# Shaping a minibinder for the ascorbate-specific PTS system EIIA component

The target is the EIIA component of the bacterial ascorbate-specific phosphotransferase system (PTS). Its site spans helices and loops, with nonpolar side chains lying among polar and acidic ones.

Target sequence: MLLQDILDNHLTSYHTSFSTWQEAIQGCGETLIQEGFIDERYVEAIIQCVTEYGPYIVLVKDVAMPHSTLGAEGVYKTGIGFMKVETPVVFDEHDREKDARLFFTLAAVNSDQHLENMMQLSELLMNEEIVRDLLEVQNDDDLRKVIEKYN

Starting minibinder, 73 residues: MKKLIKKFKKVKKKASKDNPKDPFKLFRKAYKEAIKLEKKEDPEEARELERFADAVFAEFIRALRKEKRKRRR

Modelled complex:
């Protein structure tokens, strides 16, 4: 189960708010850096992509999928990180449908593993009830309850 | 860019038309085939196609959610 793998790999984080979306992207990369999945180059590449192409990473309302489209530089292991933010992160003041509170950061060493990450995430995100419950999670204990409920 | 987008849409439409019993398998097949074709011809355009496919992915999830809501009713 994707959520259990994220928890077991120590790739969860929880925040009240960020001042900017750039800081939110830096935040969503912190555990991935700590656990050796990526380095700071990958985080900077994500910020560059969003700056240049707009908030393409906002997948559906409340959910962002941070990832770089500039290749896999700075990625050492394939995995997915999870970050919850209590205050919505605003990517575009003129389009609040792009606000996000759930961040699934995708790290992949190649295109095939990136697609597999996307497919795993899609299986989770198609269940709107799980997404609704994830919006209420504030710590790993809350996340464990969500995992147990949907097992 | 326009040529690459047309290739992806053509592969996606063909896969849906043939037998759309499992929309995840159909999207995966279309994505992989489109990227494979572009990587063989032009690796730089393949990365651009990956960016486009990521953008279309959101539409795919929204469609699956909509179908799930209809079946629950």
């Amino acid at each position: 189960m994707l959520l259990q793998d994220i928890l077991d790999n120590h790739l969860t984080s929880y925040h009240t708010s960020f001042s900017t979306w750039q800081e939110a992207i830096q935040g969503c990369g912190e555990t991935l850096i700590q656990e050796g999945f990526i380095d700071e180059r990958y985080v900077e590449a994500i910020i560059q992509c969003v700056t240049e192409y707009g908030p393409y990473i906002v997948l559906v309302k409340d959910v962002a999928m941070p990832h770089s489209t500039l290749g896999a530089e700075g990625v050492y292991k394939t995995g997915i990180g999870f970050m919850k933010v209590e205050t919505p992160v605003v990517f575009d003041e003129h389009d609040r449908e792009k606000d996000a509170r759930l961040f699934f950061t995708l790290a992949a060493v190649n295109s095939d593993q990136h697609l597999e990450n996307m497919m795993q995430l899609s299986e989770l995100l198609m269940n709107e009830e799980i997404v609704r419950d994830l919006l209420e999670v504030q710590n790993d204990d809350d996340l464990r309850k969500v995992i147990e409920k949907y097992n | 860019m326009k040529k690459l987008i047309k290739k992806f849409k053509k592969v996606k439409k063909k896969a849906s038309k043939d037998n759309p019993k499992d929309p995840f398998k159909l999207f995966r097949k279309a994505y992989k085939e489109a990227i494979k074709l572009e990587k063989k011809e032009d690796p730089e355009e393949a990365r651009e196609l990956e960016r486009f496919a990521d953008a279309v992915f959101a539409e795919f999830i929204r469609a699956l959610r909509k179908e799930k809501r209809k079946r629950r009713r």

All structures here are modeled, and each effect on binding is a computed estimate that no experiment has checked. Every step mutates the parent sequence, meaning the best binder so far, and only a superior variant replaces it.

## Step 1: Arg47→His/Phe57→His/Arg65→Lys/Arg72→Gly

What happens when binder helix 3 trades away three arginines and a phenylalanine?

Result: Computed binding goes down. Neither the starting design nor the variant docks reliably, so contacts cannot explain why.

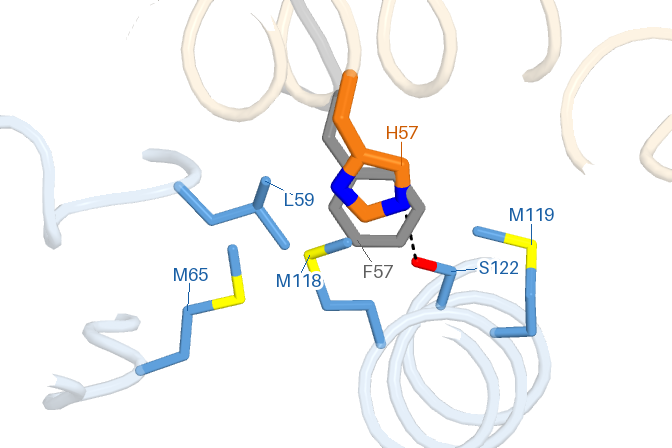
Phe57→His, with the old side chain gray, the new one orange, and target residues including Leu59, Met65 and Met118 blue. The close-ups each come from a single predicted structure, whose polar contacts are dashed; some don't hold up in repeat predictions, and the text doesn't count them.

## Step 2: Phe24→Tyr/Arg47→Gly/Arg69→Leu

Does it matter if helix 2 gains a hydroxyl while helix 3 sheds two positive charges?

Result: The variant is about level by the score, and the parent sequence stays. Its position on the target remains uncertain.

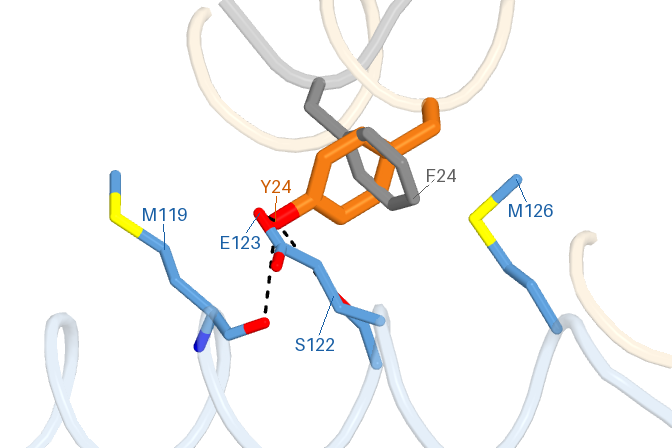
Phe24→Tyr beside target Met119, Ser122, Glu123 and Met126.

## Step 3: Phe57→Tyr/Ile61→Met/Arg65→Lys

How do three conservative mutations along helix 3 fare?

Result: They are inferior by the score. Each keeps its broad chemical class, but without a dependable pose the decline has no structural explanation.

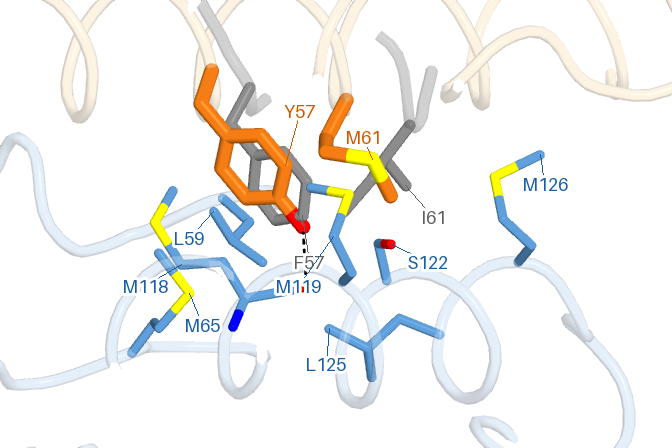
Phe57→Tyr/Ile61→Met near target Leu59, Met118, Ser122 and Leu125.

## Step 4: Arg47→Val/Phe57→Glu/Arg65→Glu

What if helix 3 takes on a valine and two acids?

Result: Computed binding goes down. The binder becomes considerably less positive and still finds no convincing placement.

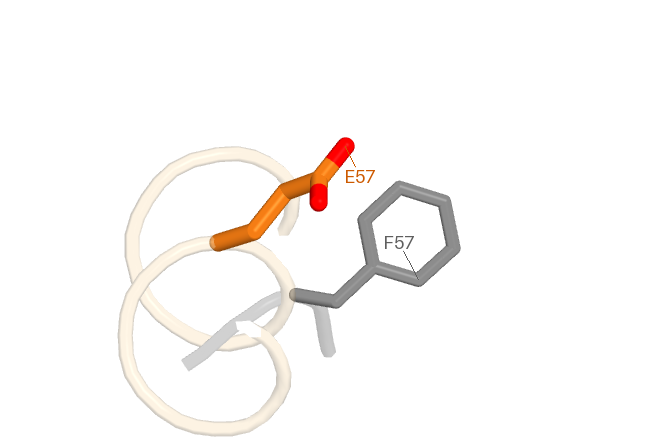
Phe57→Glu, with the old binder overlaid on the new pose and no target residue near enough to draw.

## Step 5: Phe24→Asn/Ala58→Trp/Arg72→Val

What comes of removing a ring from helix 2 while adding a ring and a valine to helix 3?

Result: Computed binding is essentially unchanged, and nothing is kept. Tryptophan offers a broad nonpolar surface, yet docking stays unresolved.

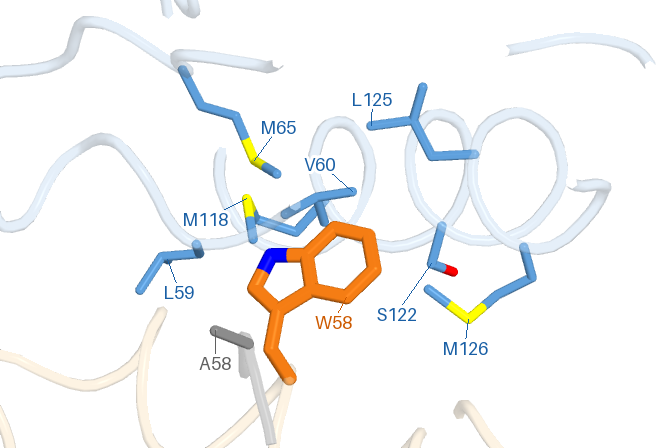
Ala58→Trp near target Leu59, Val60, Met65 and Leu125.

## Step 6: Glu50→Asn/Phe57→Tyr/Arg62→Ile/Arg65→Asn

Suppose helix 3 loses three charges and gains a hydroxyl: what follows?

Result: The two designs roughly tie by the score, leaving the parent sequence in place. Neither has contacts certain enough to interpret.

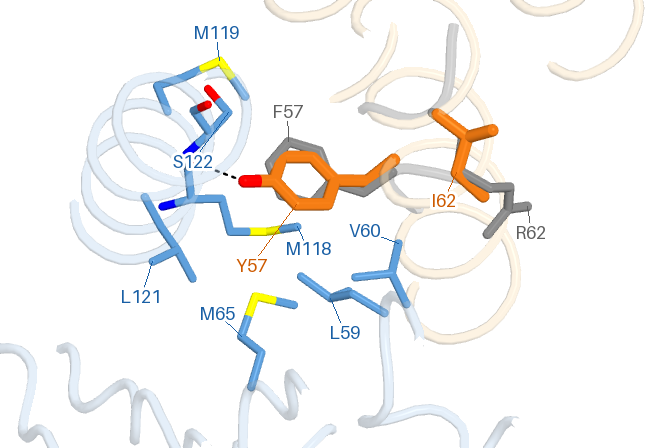
Phe57→Tyr/Arg62→Ile with target Leu59, Val60, Met65 and Met118.

## Step 7: Phe27→Leu/Lys39→Phe/Arg65→Phe/Arg72→Lys

What does redistributing aromatic and basic side chains across helices 2 and 3 do?

Result: Computed binding holds about steady, so the starting design remains the parent sequence. The added hydrophobic surface brings no well-defined pose.

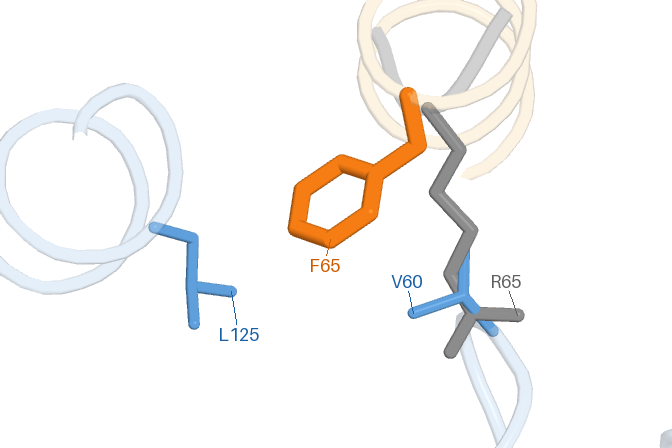
Arg65→Phe near target Val60 and Leu125, with the old binder overlaid on the new pose.

## Step 8: Ala15→Ile/Lys29→Glu/Arg47→Gln/Arg51→Gln

How about a loop isoleucine, an acid in helix 2 and two glutamines in helix 3?

Result: Computed binding goes up, and all four mutations are carried forward. A credible pose now appears. Binder Gln47 rests against target Tyr53 and Leu70 and hydrogen-bonds to target Thr69, while binder Gln51, one turn along, also meets target Tyr53.

Neutral amides may suit this partly aromatic patch better than long, charged arginines. Binder Ile15 and Glu29 make no consistent target contact, but they could act indirectly, so the credit belongs to the set.

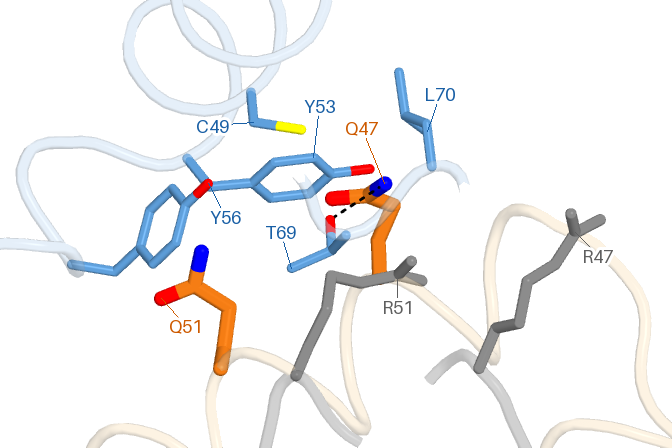
Arg47→Gln/Arg51→Gln beside target Tyr53, Tyr56, Thr69 and Leu70.

## Step 9: Phe27→Trp/Arg65→Val/Lys68→Gln

What follows from a larger ring in helix 2 and two fewer charges in helix 3?

Result: The variant is inferior by the score, and its placement becomes uncertain. In the parent sequence, Phe27 lies against target Leu115, Met118 and Met119, and binder Lys68 touches target Asn127. Binder Arg65 contacts target Val60, Met126 and Glu128 and hydrogen-bonds to the backbone of target Leu125. A valine side chain cannot make that bond, and tryptophan may crowd its patch.

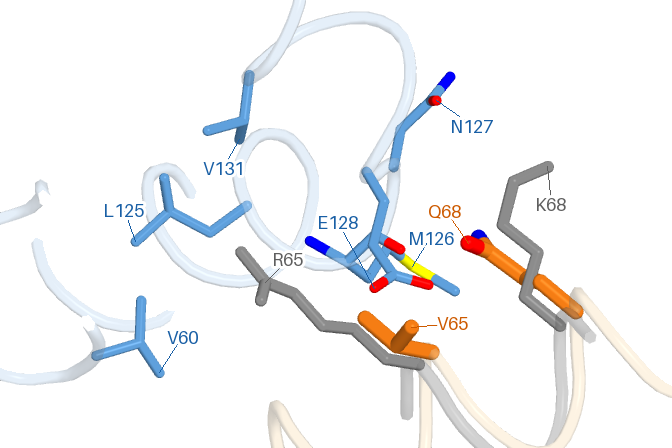
Arg65→Val/Lys68→Gln overlaid on the earlier pose, near target Val60, Leu125, Asn127 and Glu128.

## Step 10: Phe27→Ile/Arg28→Pro/Ile61→Pro/Arg65→Leu

What if helices 2 and 3 each receive a proline and a branched nonpolar residue?

Result: Computed binding goes down sharply, and no reliable pose survives. Binder Arg28 had touched target Leu115 and paired with target Glu116, while binder Ile61 had met target Ser122 and Leu125. Proline lacks the backbone hydrogen a helix needs, so both helices may distort, although binder Phe27 and Arg65 are lost too.

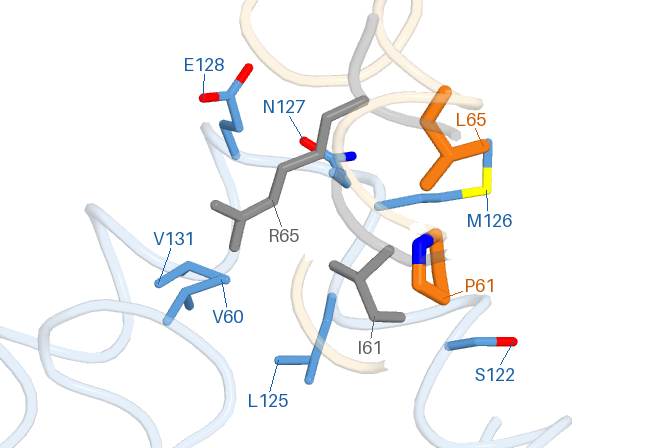
Ile61→Pro/Arg65→Leu overlaid on the earlier pose, near target Val60, Ser122, Leu125 and Met126.

## Step 11: Pro23→Val/Arg28→Glu/Lys68→Gln

How does the binder respond to a valine and a charge reversal in helix 2, plus an amide in helix 3?

Result: It is far superior by the score, and all three mutations enter the parent sequence. Binder position 23 has no persistent target contact before or after. Binder Glu28 gives up arginine's contact with target Leu115 and salt bridge to target Glu116, and binder Gln68 only grazes target Met126 and Asn127.

Elsewhere, binder Tyr31 reaches target Ser111 and binder Ile61 reaches target Leu59, while binder Phe27 leaves target Met119. These contacts hardly explain so large a gain. Perhaps replacing proline changes how helix 2 sits, but that mutation is never tested alone.

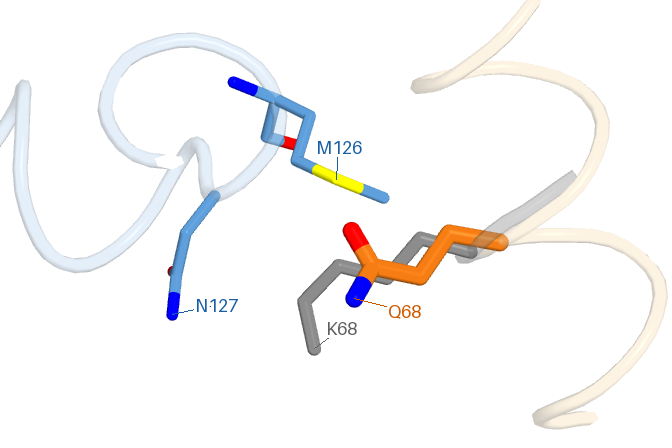
Lys68→Gln beside target Met126 and Asn127.

## Step 12: Asp54→Ser/Arg65→Leu/Arg72→Lys

What do serine, leucine and lysine do when spaced along helix 3?

Result: Computed binding goes down steeply. Binder Ser54 retains the hydrogen bond to target His67, and binder Lys72 forms a salt bridge with target Glu129. Binder Leu65 keeps arginine's packing partners but loses the bond to the target Leu125 backbone. Among other shifts, binder Phe60 leaves target Met119 and Ser122. These losses plausibly outweigh the new contacts.

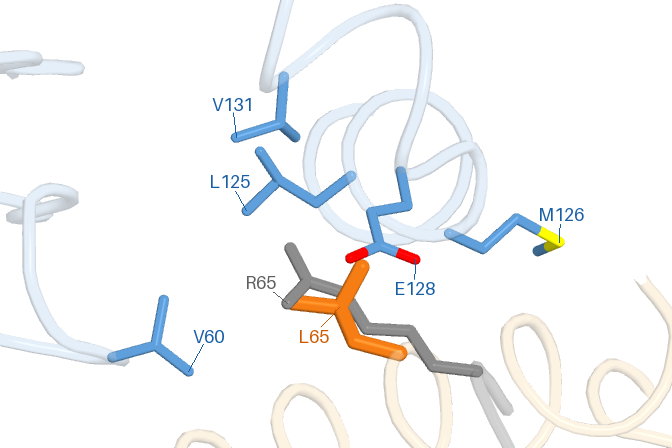
Arg65→Leu among target Val60, Leu125, Met126 and Glu128.

## Step 13: Phe27→Ser/Glu50→Gln/Phe57→Ala

What happens when two interface rings become small side chains and an acid becomes an amide?

Result: The design is far inferior by the score and no longer docks convincingly. Binder Phe57 had nestled among target Leu59, Met65, Met118 and Ser122, with binder Phe27 covering target Leu115 and Met118. Removing both rings probably strips away central hydrophobic packing, though binder Glu50, which touched target Thr69, also changes.

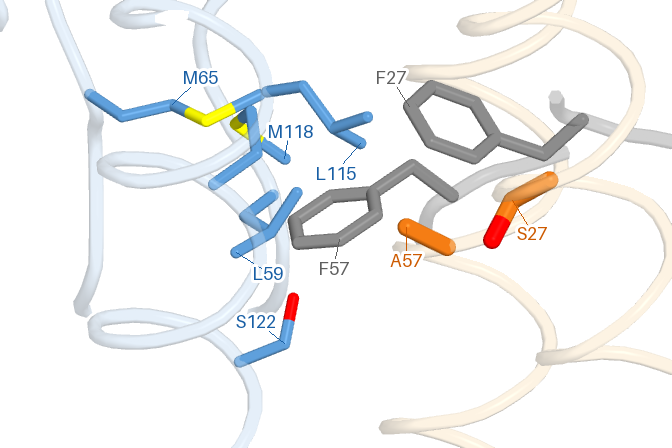
Phe27→Ser/Phe57→Ala with target Leu59, Met65, Leu115 and Met118.

## Step 14: Glu50→Gly/Ala58→Leu/Arg65→Trp/Arg69→Leu

How does a more hydrophobic helix 3, with one glycine, compare?

Result: Computed binding goes down a long way, and the pose shifts. Binder Leu58 reaches target Tyr56, Met65 and His67 as well as alanine's partner, target Leu59. However, binder Gly50 loses target Thr69, binder Trp65 lacks the bond to target Leu125, and binder Leu69 cannot keep the salt bridge to target Glu128. The added bulk may displace the helix just as its polar anchors disappear.

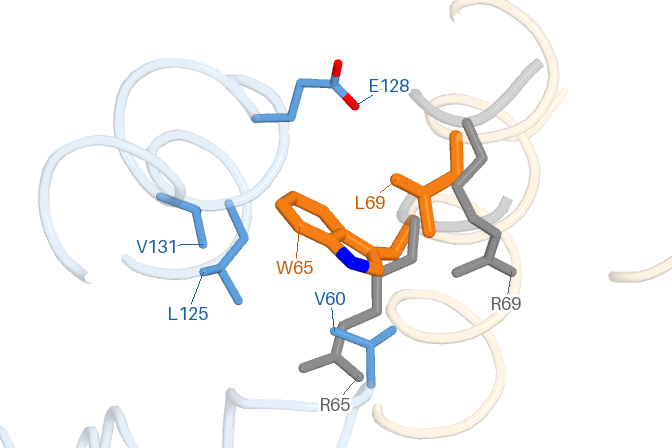
Arg65→Trp/Arg69→Leu near target Val60, Glu128 and Val131, with the old binder overlaid on the new pose.

## Step 15: Glu38→Arg/Gln51→Leu/Arg65→Thr/Arg72→Tyr

What about reversing a charge in helix 2 alongside three uncharged replacements in helix 3?

Result: This combination is inferior by the score. Binder Arg38 gains a hydrogen bond to the target Thr69 backbone, while binder Leu51 loses glutamine's bond to that residue. Binder Thr65 bonds to the target backbone at Met126 instead of Leu125 and no longer reaches target Val60. Binder Tyr72 loses a glancing contact with target Glu129. The new bonds apparently fail to compensate.

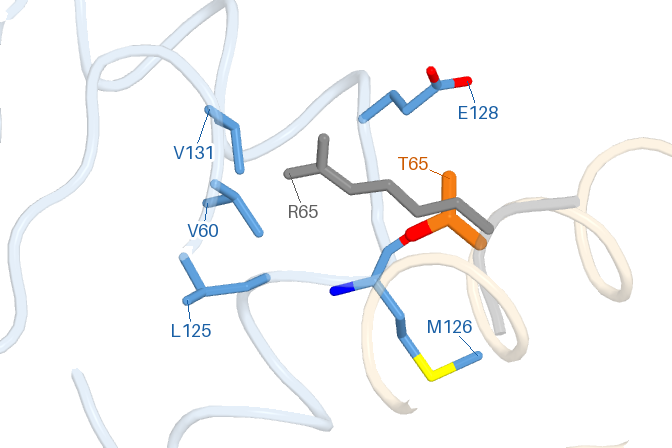
Arg65→Thr beside target Val60, Leu125, Met126 and Glu128.

## Step 16: Asp54→Glu/Phe60→His/Arg69→Tyr

What do a longer acid and two polar rings bring to helix 3?

Result: Computed binding goes down markedly. Binder Glu54 still bonds to target His67. Binder His60 exchanges packing against target Met119 and Ser122 for a hydrogen bond to that serine, and binder Tyr69 merely brushes target Glu128. Losing nonpolar cover and a salt bridge together is a likely cost.

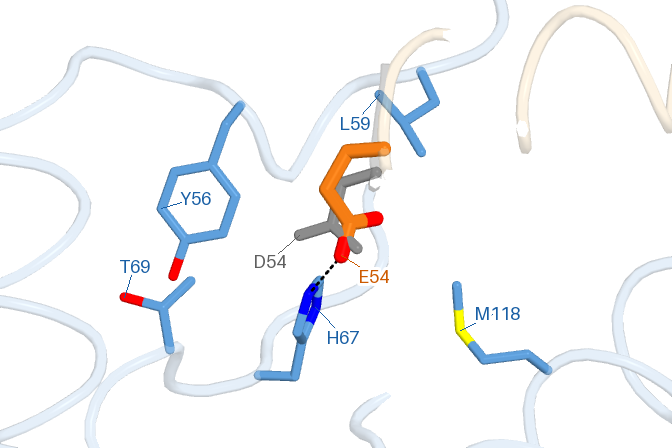
Asp54→Glu near target Tyr56, His67 and Thr69.

## Step 17: Glu50→His/Phe57→Leu/Ile61→Arg

What if the target-facing side of helix 3 presents histidine, leucine and arginine?

Result: By the score it is greatly inferior, with no trustworthy pose. Binder Ile61 had sat against target Leu59, Ser122 and Leu125, a largely nonpolar setting that probably disfavors a charge. Binder Leu57 may also fill less space than phenylalanine, and the part played by binder His50 is unclear.

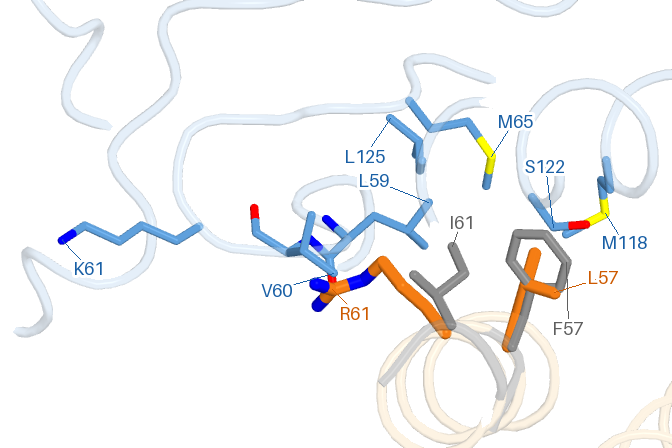
Phe57→Leu/Ile61→Arg overlaid on the earlier pose, near target Leu59, Met65, Ser122 and Leu125.

## Step 18: Glu50→Ala/Asp54→Ser/Arg65→Lys

What changes when helix 3 drops two acids and swaps one base for another?

Result: Computed binding goes down heavily. Binder Ala50 and Ser54 keep the old contacts and add target Leu70 and Tyr56, respectively, though binder Gln47 loses packing against target Thr69. Binder Lys65 retains only target Glu128, suggesting that positive charge alone cannot replace arginine's reach and hydrogen-bonding geometry.

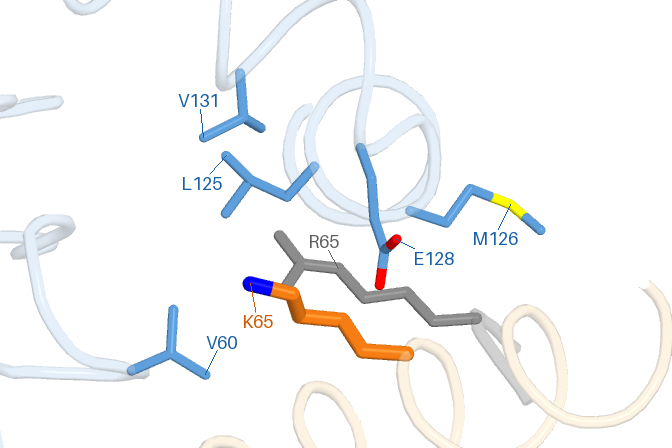
Arg65→Lys with target Val60, Leu125, Met126 and Glu128.

## Step 19: Tyr31→Phe/Glu50→Met/Asp54→Ser

What happens when helix 2 drops a hydroxyl and helix 3 drops two acids?

Result: The variant is superior by the score, and all three mutations are kept. Like their predecessors, binder Phe31 lies against target Ser111, His114 and Leu115, binder Met50 touches target Thr69, and binder Ser54 bonds to target His67. Binder Gln51 gains packing against target Thr69, while binder Ile61 leaves target Leu59.

With contacts so similar, the gain may reflect a lower cost of burying less polar groups. Asp54→Ser also appears in two far inferior variants, but both of those lack binder Arg65.

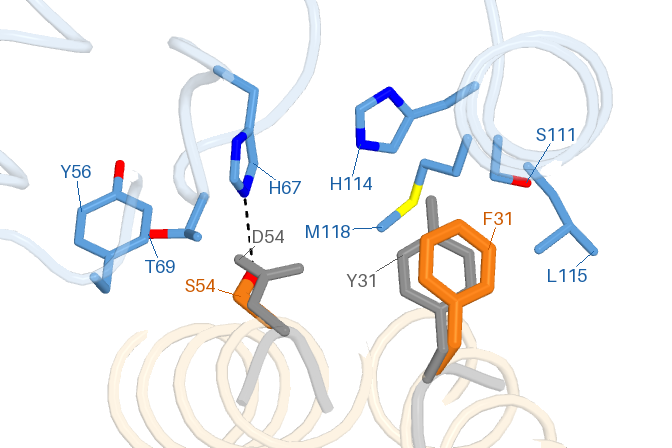
Tyr31→Phe/Asp54→Ser beside target His67, Ser111, His114 and Leu115.

## What does this target want from a binder?

The best design overall comes from step 19: MKKLIKKFKKVKKKISKDNPKDVFKLFEEAFKEAIKLEKKEDPEEAQELMQFASAVFAEFIRALRKEQRKRRR

It carries the mutations of steps 8, 11 and 19, is far superior to the start by the score, and has a confidently predicted interface.

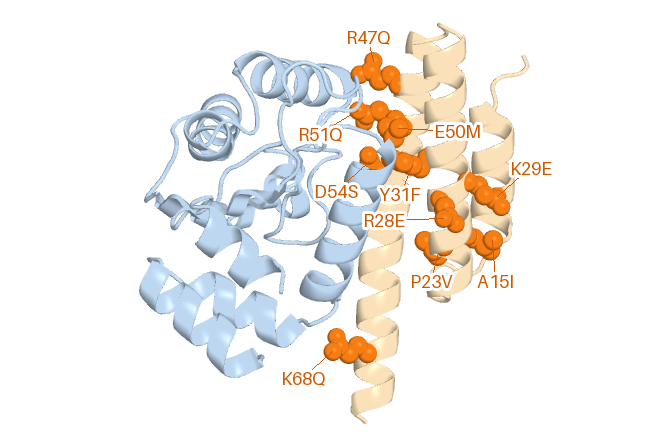
The final complex, with the target pale blue, the binder pale orange, and side chains that differ from the start as orange spheres.

The predictions favor a hydrophobic center. Binder Phe24, Phe27, Phe31, Phe57 and Phe60 cover the target surface formed by Leu59, Met65, Leu115, Met118 and Met119. Beside them sit the binder's small Ala58 and aliphatic Ile61 and Leu64.

Toward one end of helix 3, they favor neutral side chains: binder Gln47, Met50 and Gln51 around target Thr69, and binder Ser54 bonded to target His67. Toward the other, they favor arginines. Binder Arg65 combines packing with a bond to the target Leu125 backbone, while binder Arg69 and Arg72 pair with target Glu128 and Glu129. Once a pose is established, computed binding goes down in every variant that replaces binder Arg65.

Because mutations always come in groups, these preferences are inferences. The predictions favor keeping the aromatic center and its polar anchors together, while avoiding prolines within the contact helices, smaller side chains at binder positions 27 and 57, polar or charged ones at 60 and 61, and hydrophobic bulk in place of the arginines at 65 and 69.